Interviewer: The target is a DUF1795 domain-containing protein from Pseudomonadota.

Target sequence: MNSNNPFSNYRLLLYYKGDISALTLFVQHSNGSVCFPQPLPALSSALEPEEYTDSKVSVHPSALIQNINQQLQLDNDLLHAEAEFSVQIDTPNGIITVYMARFMLLDPPHKLLQSRACQLRTLPELRGRPPAEMELLRRAYSTVMES

Starting minibinder: MKKKELKELLKEGIFSIKENSPDYFATAVEELYEKFKDENGNVDEDKAFELFKTRIKKILIKFGLRKEVLESPEFKKELKKEFKKELRKLR

This is the structural model for those sequences.
Amino acid sequence: MNSNNPFSNYRLLLYYKGDISALTLFVQHSNGSVCFPQPLPALSSALEPEEYTDSKVSVHPSALIQNINQQLQLDNDLLHAEAEFSVQIDTPNGIITVYMARFMLLDPPHKLLQSRACQLRTLPELRGRPPAEMELLRRAYSTVMES
Amino acid sequence: MKKKELKELLKEGIFSIKENSPDYFATAVEELYEKFKDENGNVDEDKAFELFKTRIKKILIKFGLRKEVLESPEFKKELKKEFKKELRKLR
Repeated sequence: MNSNNPFSNYRLLLYYKGDISALTLFVQHSNGSVCFPQPLPALSSALEPEEYTDSKVSVHPSALIQNINQQLQLDNDLLHAEAEFSVQIDTPNGIITVYMARFMLLDPPHKLLQSRACQLRTLPELRGRPPAEMELLRRAYSTVMES
Repeated sequence: MKKKELKELLKEGIFSIKENSPDYFATAVEELYEKFKDENGNVDEDKAFELFKTRIKKILIKFGLRKEVLESPEFKKELKKEFKKELRKLR
């Protein structure tokens, strides 16, 4: 009945950064992962940019964000793509591309995310995540601090 | 490098993975078991272990372990011990 999932090789990393506060927070699902809609495979590793493949892009960040909005029941205006962030992850089942999106809110949306089985976390609170997620977070933080 | 030092470096690398992600090996082995299960339910455990070994090497290289350590028979032995430990839970 259902067709193949066109988003199966894509993940989204979500963050909040305040305009007034220097606080940067990443969204963690109650399953522990920072990747949406589902975790990376365990034996994944981030590729260095020099290793990225020139693969066909079949999913743009805006389409992935819309898909995640529907799954998390978020209004369409809340998330804005971080166009400069794209990380390829080498997995046993092929390459997964990770995009990033920022919550465009004045205050951190703690209660909204808690109602979606998610929490906002600082980087120190995310220590202990699998190696691929920790590298994703390192690159994400670098991107956020450079923009 | 002395054999004792080699074993300690390998144990520390494996321990570091376990400390940072307690379910990592269990999850990895389960995913490999499902990946290499054929139509009849039989699992090519040798292929699964080889992929497990290759992928853990990549992680441990990023942790700073040298190629000589990762190519040693001791590395294969310690990693197979972890693989079999988690595999027994699936049977």

All structures and outcomes here are computed predictions rather than measurements.

What happens in the first round, with A28I and R55I?

Designer: The pair comes out far behind in the prediction, with no reliable placement on the target. The binder's Ala28 originally rests against target Leu43, while its Arg55 forms a salt bridge with target Asp90 and hydrogen bonds to the nearby backbone. Crowding, lost polar contacts or both could be responsible.

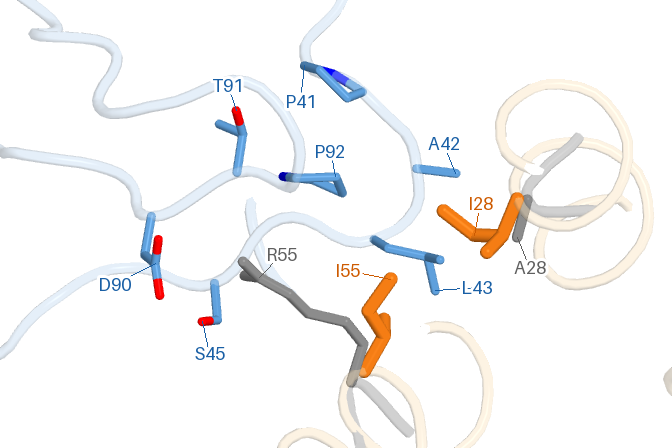
A28I and R55I are overlaid on the earlier pose, with old side chains gray, new ones orange and target residues, including Leu43 and Asp90, blue. These views use one predicted model apiece and draw its polar contacts as dashes; the discussion ignores those that don't recur across predictions.

Interviewer: What about T27F?

Designer: The calculation strongly disfavors it. Binder Thr27 sits against target Ala42, and with phenylalanine no dependable complex emerges. The ring is probably too bulky there.

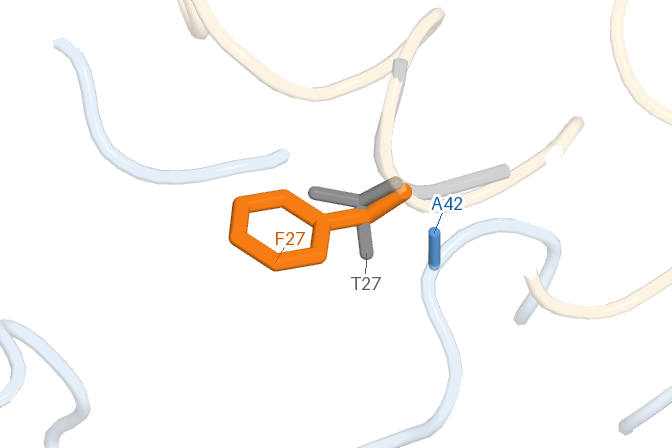
T27F is overlaid on the earlier pose beside target Ala42.

Interviewer: And E31N?

Designer: It falls far behind, leaving the docking uncertain. Binder Glu31 touches target Pro41 and hydrogen bonds to the backbone of target Ala42. The shorter, neutral asparagine may be unable to reproduce that.

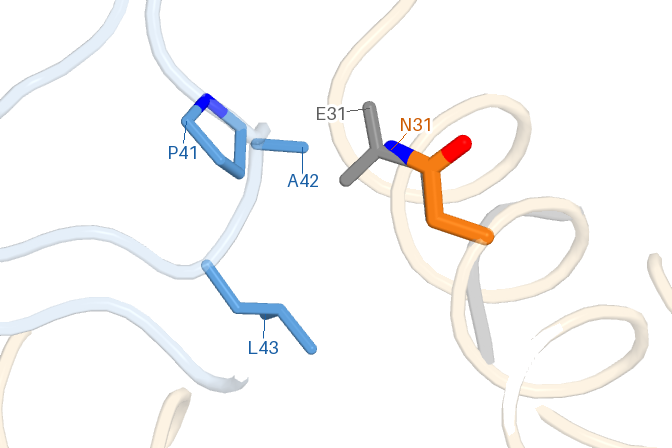
E31N appears on the earlier pose near target Pro41, Ala42 and Leu43.

Interviewer: How does K58L fare?

Designer: It is heavily disfavored, with no convincing arrangement. Leucine cannot make the salt bridge between binder Lys58 and target Asp90, suggesting that this charge pair matters.

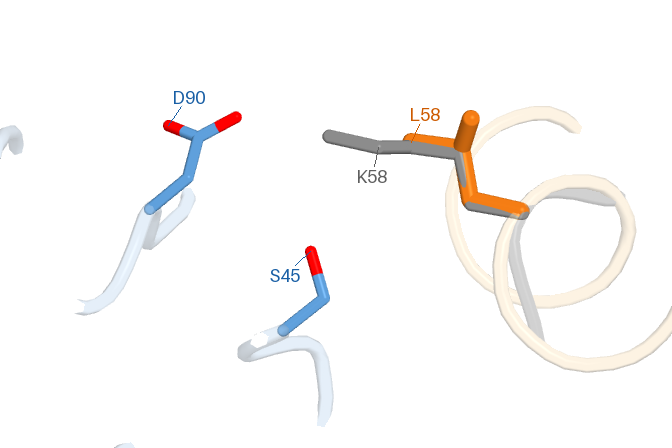
K58L is laid onto the earlier pose near target Ser45 and Asp90.

Interviewer: What does R55K do?

Designer: It comes out ahead and becomes the current lead. Lysine gives up arginine's backbone hydrogen bonds but keeps the salt bridge to target Asp90 and the packing against Leu43 and Pro92. Binder Ile56 now reaches target Leu43, and binder Tyr24 moves its hydrogen bond there, though packing at target Pro41 and Ala42 recedes. The slimmer cation may let the helix settle better.

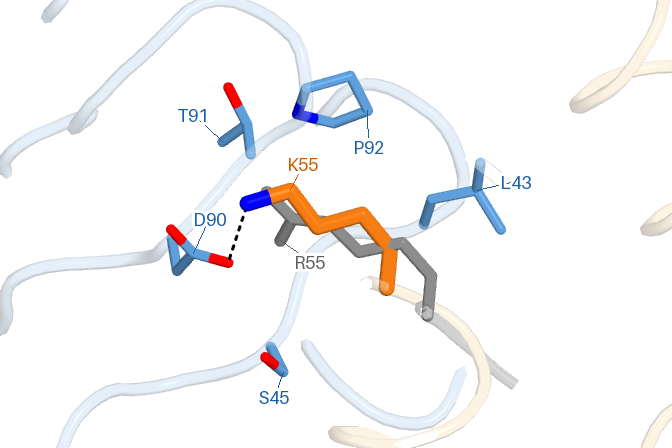
R55K is shown with target Leu43, Asp90 and Pro92.

Interviewer: What about A28D, K55L, L60K and V69L together?

Designer: They land far behind, without a trustworthy pose. The set puts a charge beside the target's hydrophobic Leu43 and removes a salt bridge to its Asp90. Binder Leu60 and Val69 have no consistent target contacts, but no single replacement can be blamed.

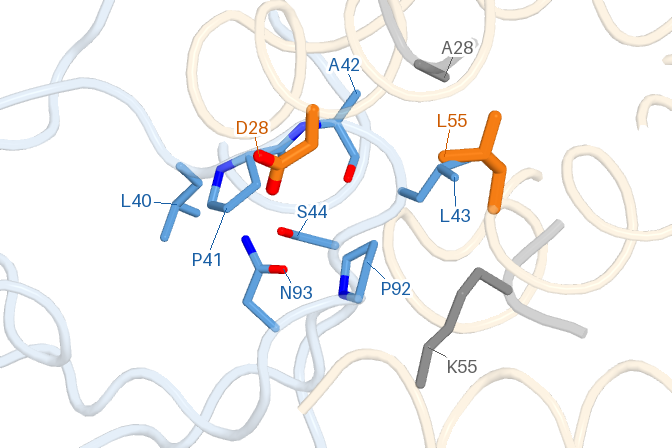
K55L and A28D are overlaid on the earlier pose near target Leu43 and Pro92.

Interviewer: And E71D?

Designer: The prediction is essentially level, so the current lead stays. Neither side chain at this position in the binder's fourth helix steadily engages the target.

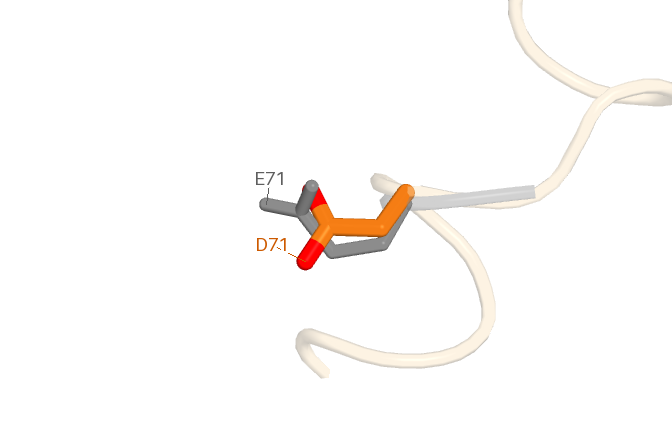
E71D is shown with no target residue close enough to draw.

Interviewer: How do K55H and K58Y fare?

Designer: The calculation strongly disfavors them. Both new side chains reach target Ser45, but both salt bridges to Asp90 disappear, and binder Ile56 and Ile59 leave target Leu43. The added contacts apparently cannot compensate.

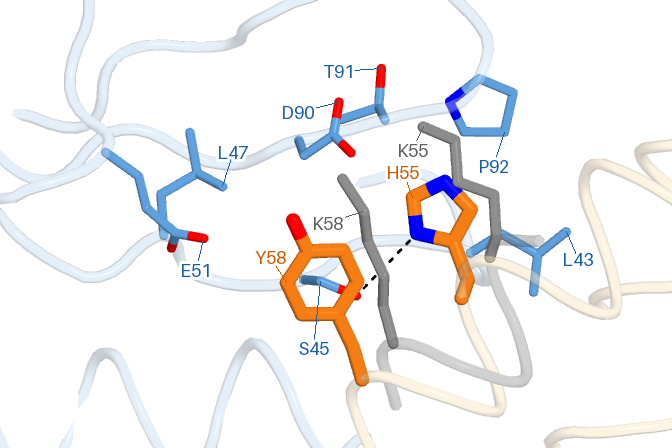
K55H and K58Y appear with target Leu43, Ser45 and Asp90.

Interviewer: What about A28Y with F52V?

Designer: That pair finishes far behind, with no clear docking. Binder Ala28 and Phe52 both touch target Leu43, so enlarging one while shrinking the other plausibly spoils the fit around it.

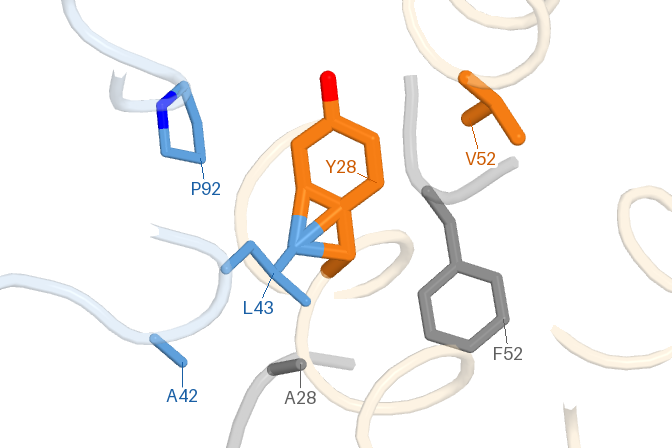
A28Y and F52V are shown with target Ala42, Leu43 and Pro92.

Interviewer: And Y24F with L51M?

Designer: The pair is favored, and both join the current lead. Binder Phe24 loses tyrosine's hydrogen bond but lies against target Ala42, Leu43 and Pro131, while binder Met51 keeps leucine's contact with target Pro92. The binder's Thr27, Glu31 and Lys35 regain packing. A plain ring may suit this nonpolar patch, though neither replacement is tested alone.

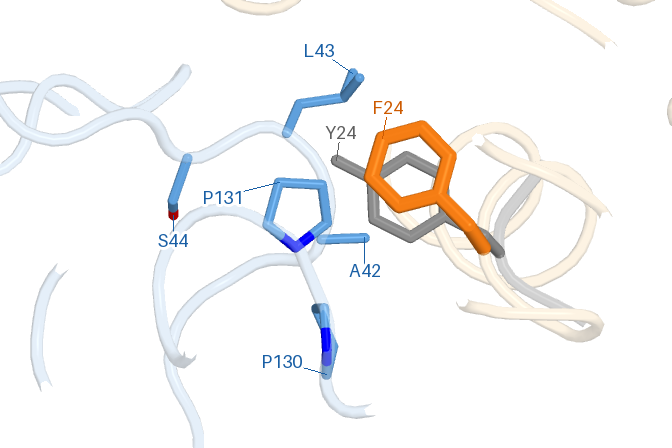
Y24F is shown with target Ala42, Leu43 and Pro131.

Interviewer: What comes of S21G and A28W?

Designer: They come out far behind. Glycine drops the binder loop's faint contact with target Gly128 and Pro130. Tryptophan still touches target Leu43, but the binder shifts and its Phe24 leaves target Ala42 and Leu43, perhaps displaced by the added bulk.

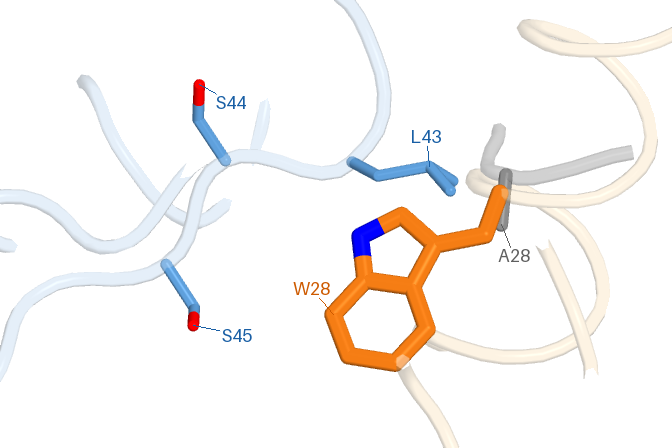
A28W appears near target Leu43, Ser44 and Ser45, with the old binder laid onto the new pose.

Interviewer: How about F24L, A28K, E31F and F52V?

Designer: The set is strongly disfavored and yields no credible complex. It alters much of the binder surface around target Leu43 and removes the side chain that bonds to the target's Ala42 backbone. The individual effects cannot be separated.

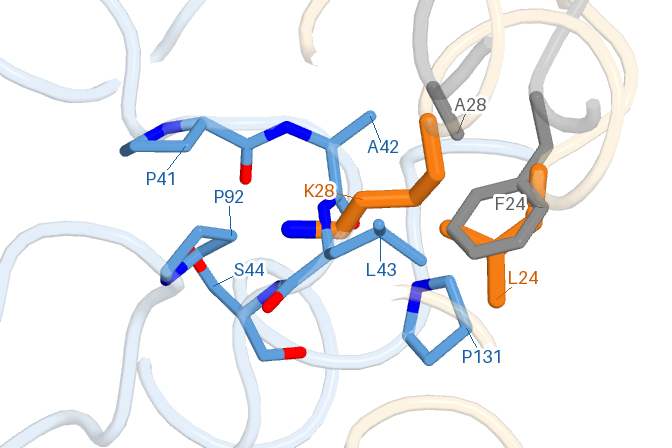
F24L and A28K are overlaid on the earlier pose near target Ala42, Leu43 and Pro131.

Interviewer: And F24D alone?

Designer: It drops far behind. The binder docks differently, with its Asp24 hydrogen bonding around target Asp19, Ile20 and Ser21. A small, charged side chain presumably suits the original nonpolar patch poorly.

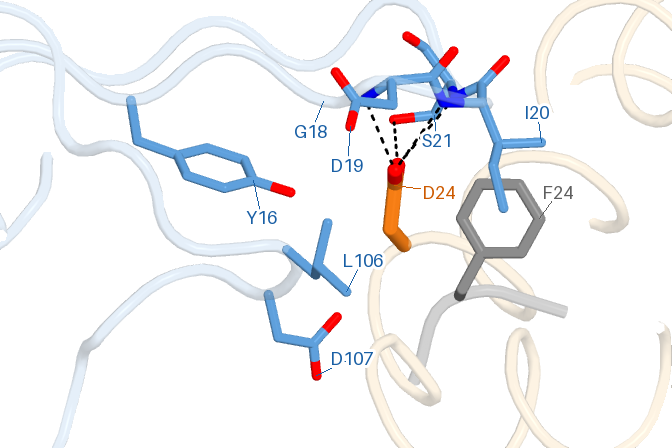
F24D appears near target Asp19, Ile20 and Ser21, with the old binder laid onto the new pose.

Interviewer: What do K55R and I56V do?

Designer: They come out behind. Arginine restores its hydrogen bonds to the target backbone, but the smaller valine only grazes target Leu43. Binder Lys58 and Phe63 also lose packing. This fits the earlier preference for lysine, although valine may contribute.

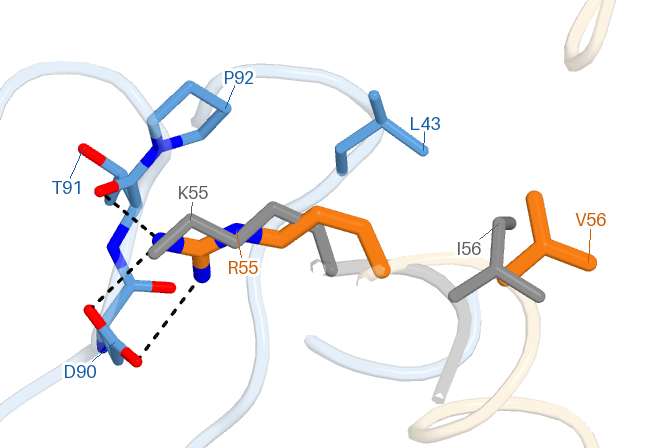
K55R and I56V are shown with target Leu43, Asp90, Thr91 and Pro92.

Interviewer: What about S21V, F52M, I56M and F63M?

Designer: The calculation favors them, and all four enter the current lead. Binder Val21 rests on target Pro130, which serine only brushed. The binder's Met52 and Met56 keep contact with target Leu43, while its Met63 mostly withdraws from target Pro131. Binder Ile59 and Lys62 gain contacts with target Ser44 and Ser45, respectively. Flexible methionines may improve the fit, but the credit belongs to the group.

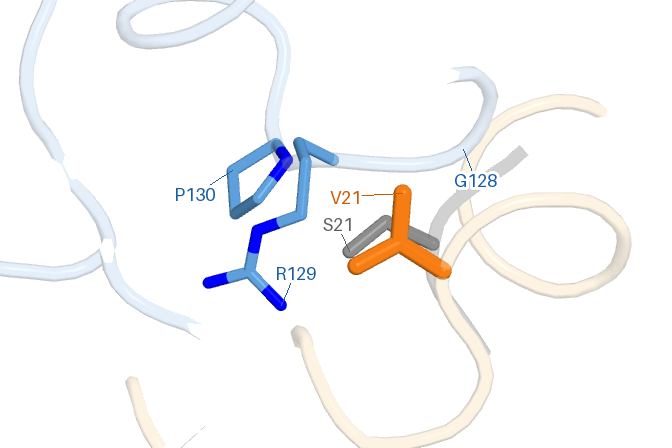
S21V is shown with target Gly128, Arg129 and Pro130.

Interviewer: And E31G?

Designer: It is disfavored and is not kept. Glycine loses glutamate's contacts with target Pro41 and Ala42, and may also loosen the binder's second helix. The contacts don't explain why asparagine cost more in the earlier design.

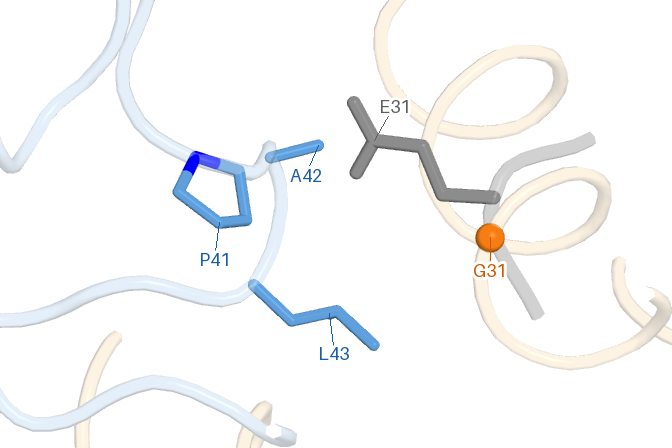
E31G is shown with target Pro41, Ala42 and Leu43.

Interviewer: Which design is best overall?

Designer: The one carrying S21V, Y24F, L51M, F52M, R55K, I56M and F63M. It comes out far ahead of the start, with a confidently predicted interface.

Its sequence: MKKKELKELLKEGIFSIKENVPDFFATAVEELYEKFKDENGNVDEDKAFEMMKTKMKKILIKMGLRKEVLESPEFKKELKKEFKKELRKLR

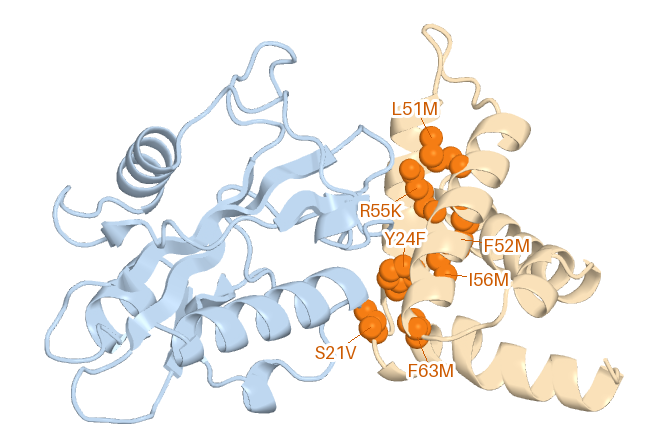
The whole final complex shows the target in pale blue, the binder in pale orange and side chains that differ from the start as orange spheres.

Interviewer: What does this target want from a binder?

Designer: The predictions favor a nonpolar pocket around target Leu43, built from the binder's Phe24, Ala28, Leu32, Met52, Met56 and Ile59. At the edges, binder Val21 and Met51 cover target Pro130 and Pro92.

They also favor positive charges at binder positions 55 and 58 to pair with target Asp90, with lysine preferred over arginine at 55. The binder's Glu31, Lys35 and Lys62 supply long polar side chains that bond to the target backbone, and Lys62 also pairs with target Glu48 and Glu51.

On the binder, the calculations argue against a bulky ring at 27, aspartate at 24, shortening Glu31 and removing the charges facing target Asp90. Keeping position 28 small also looks prudent, although every larger residue there comes with other replacements.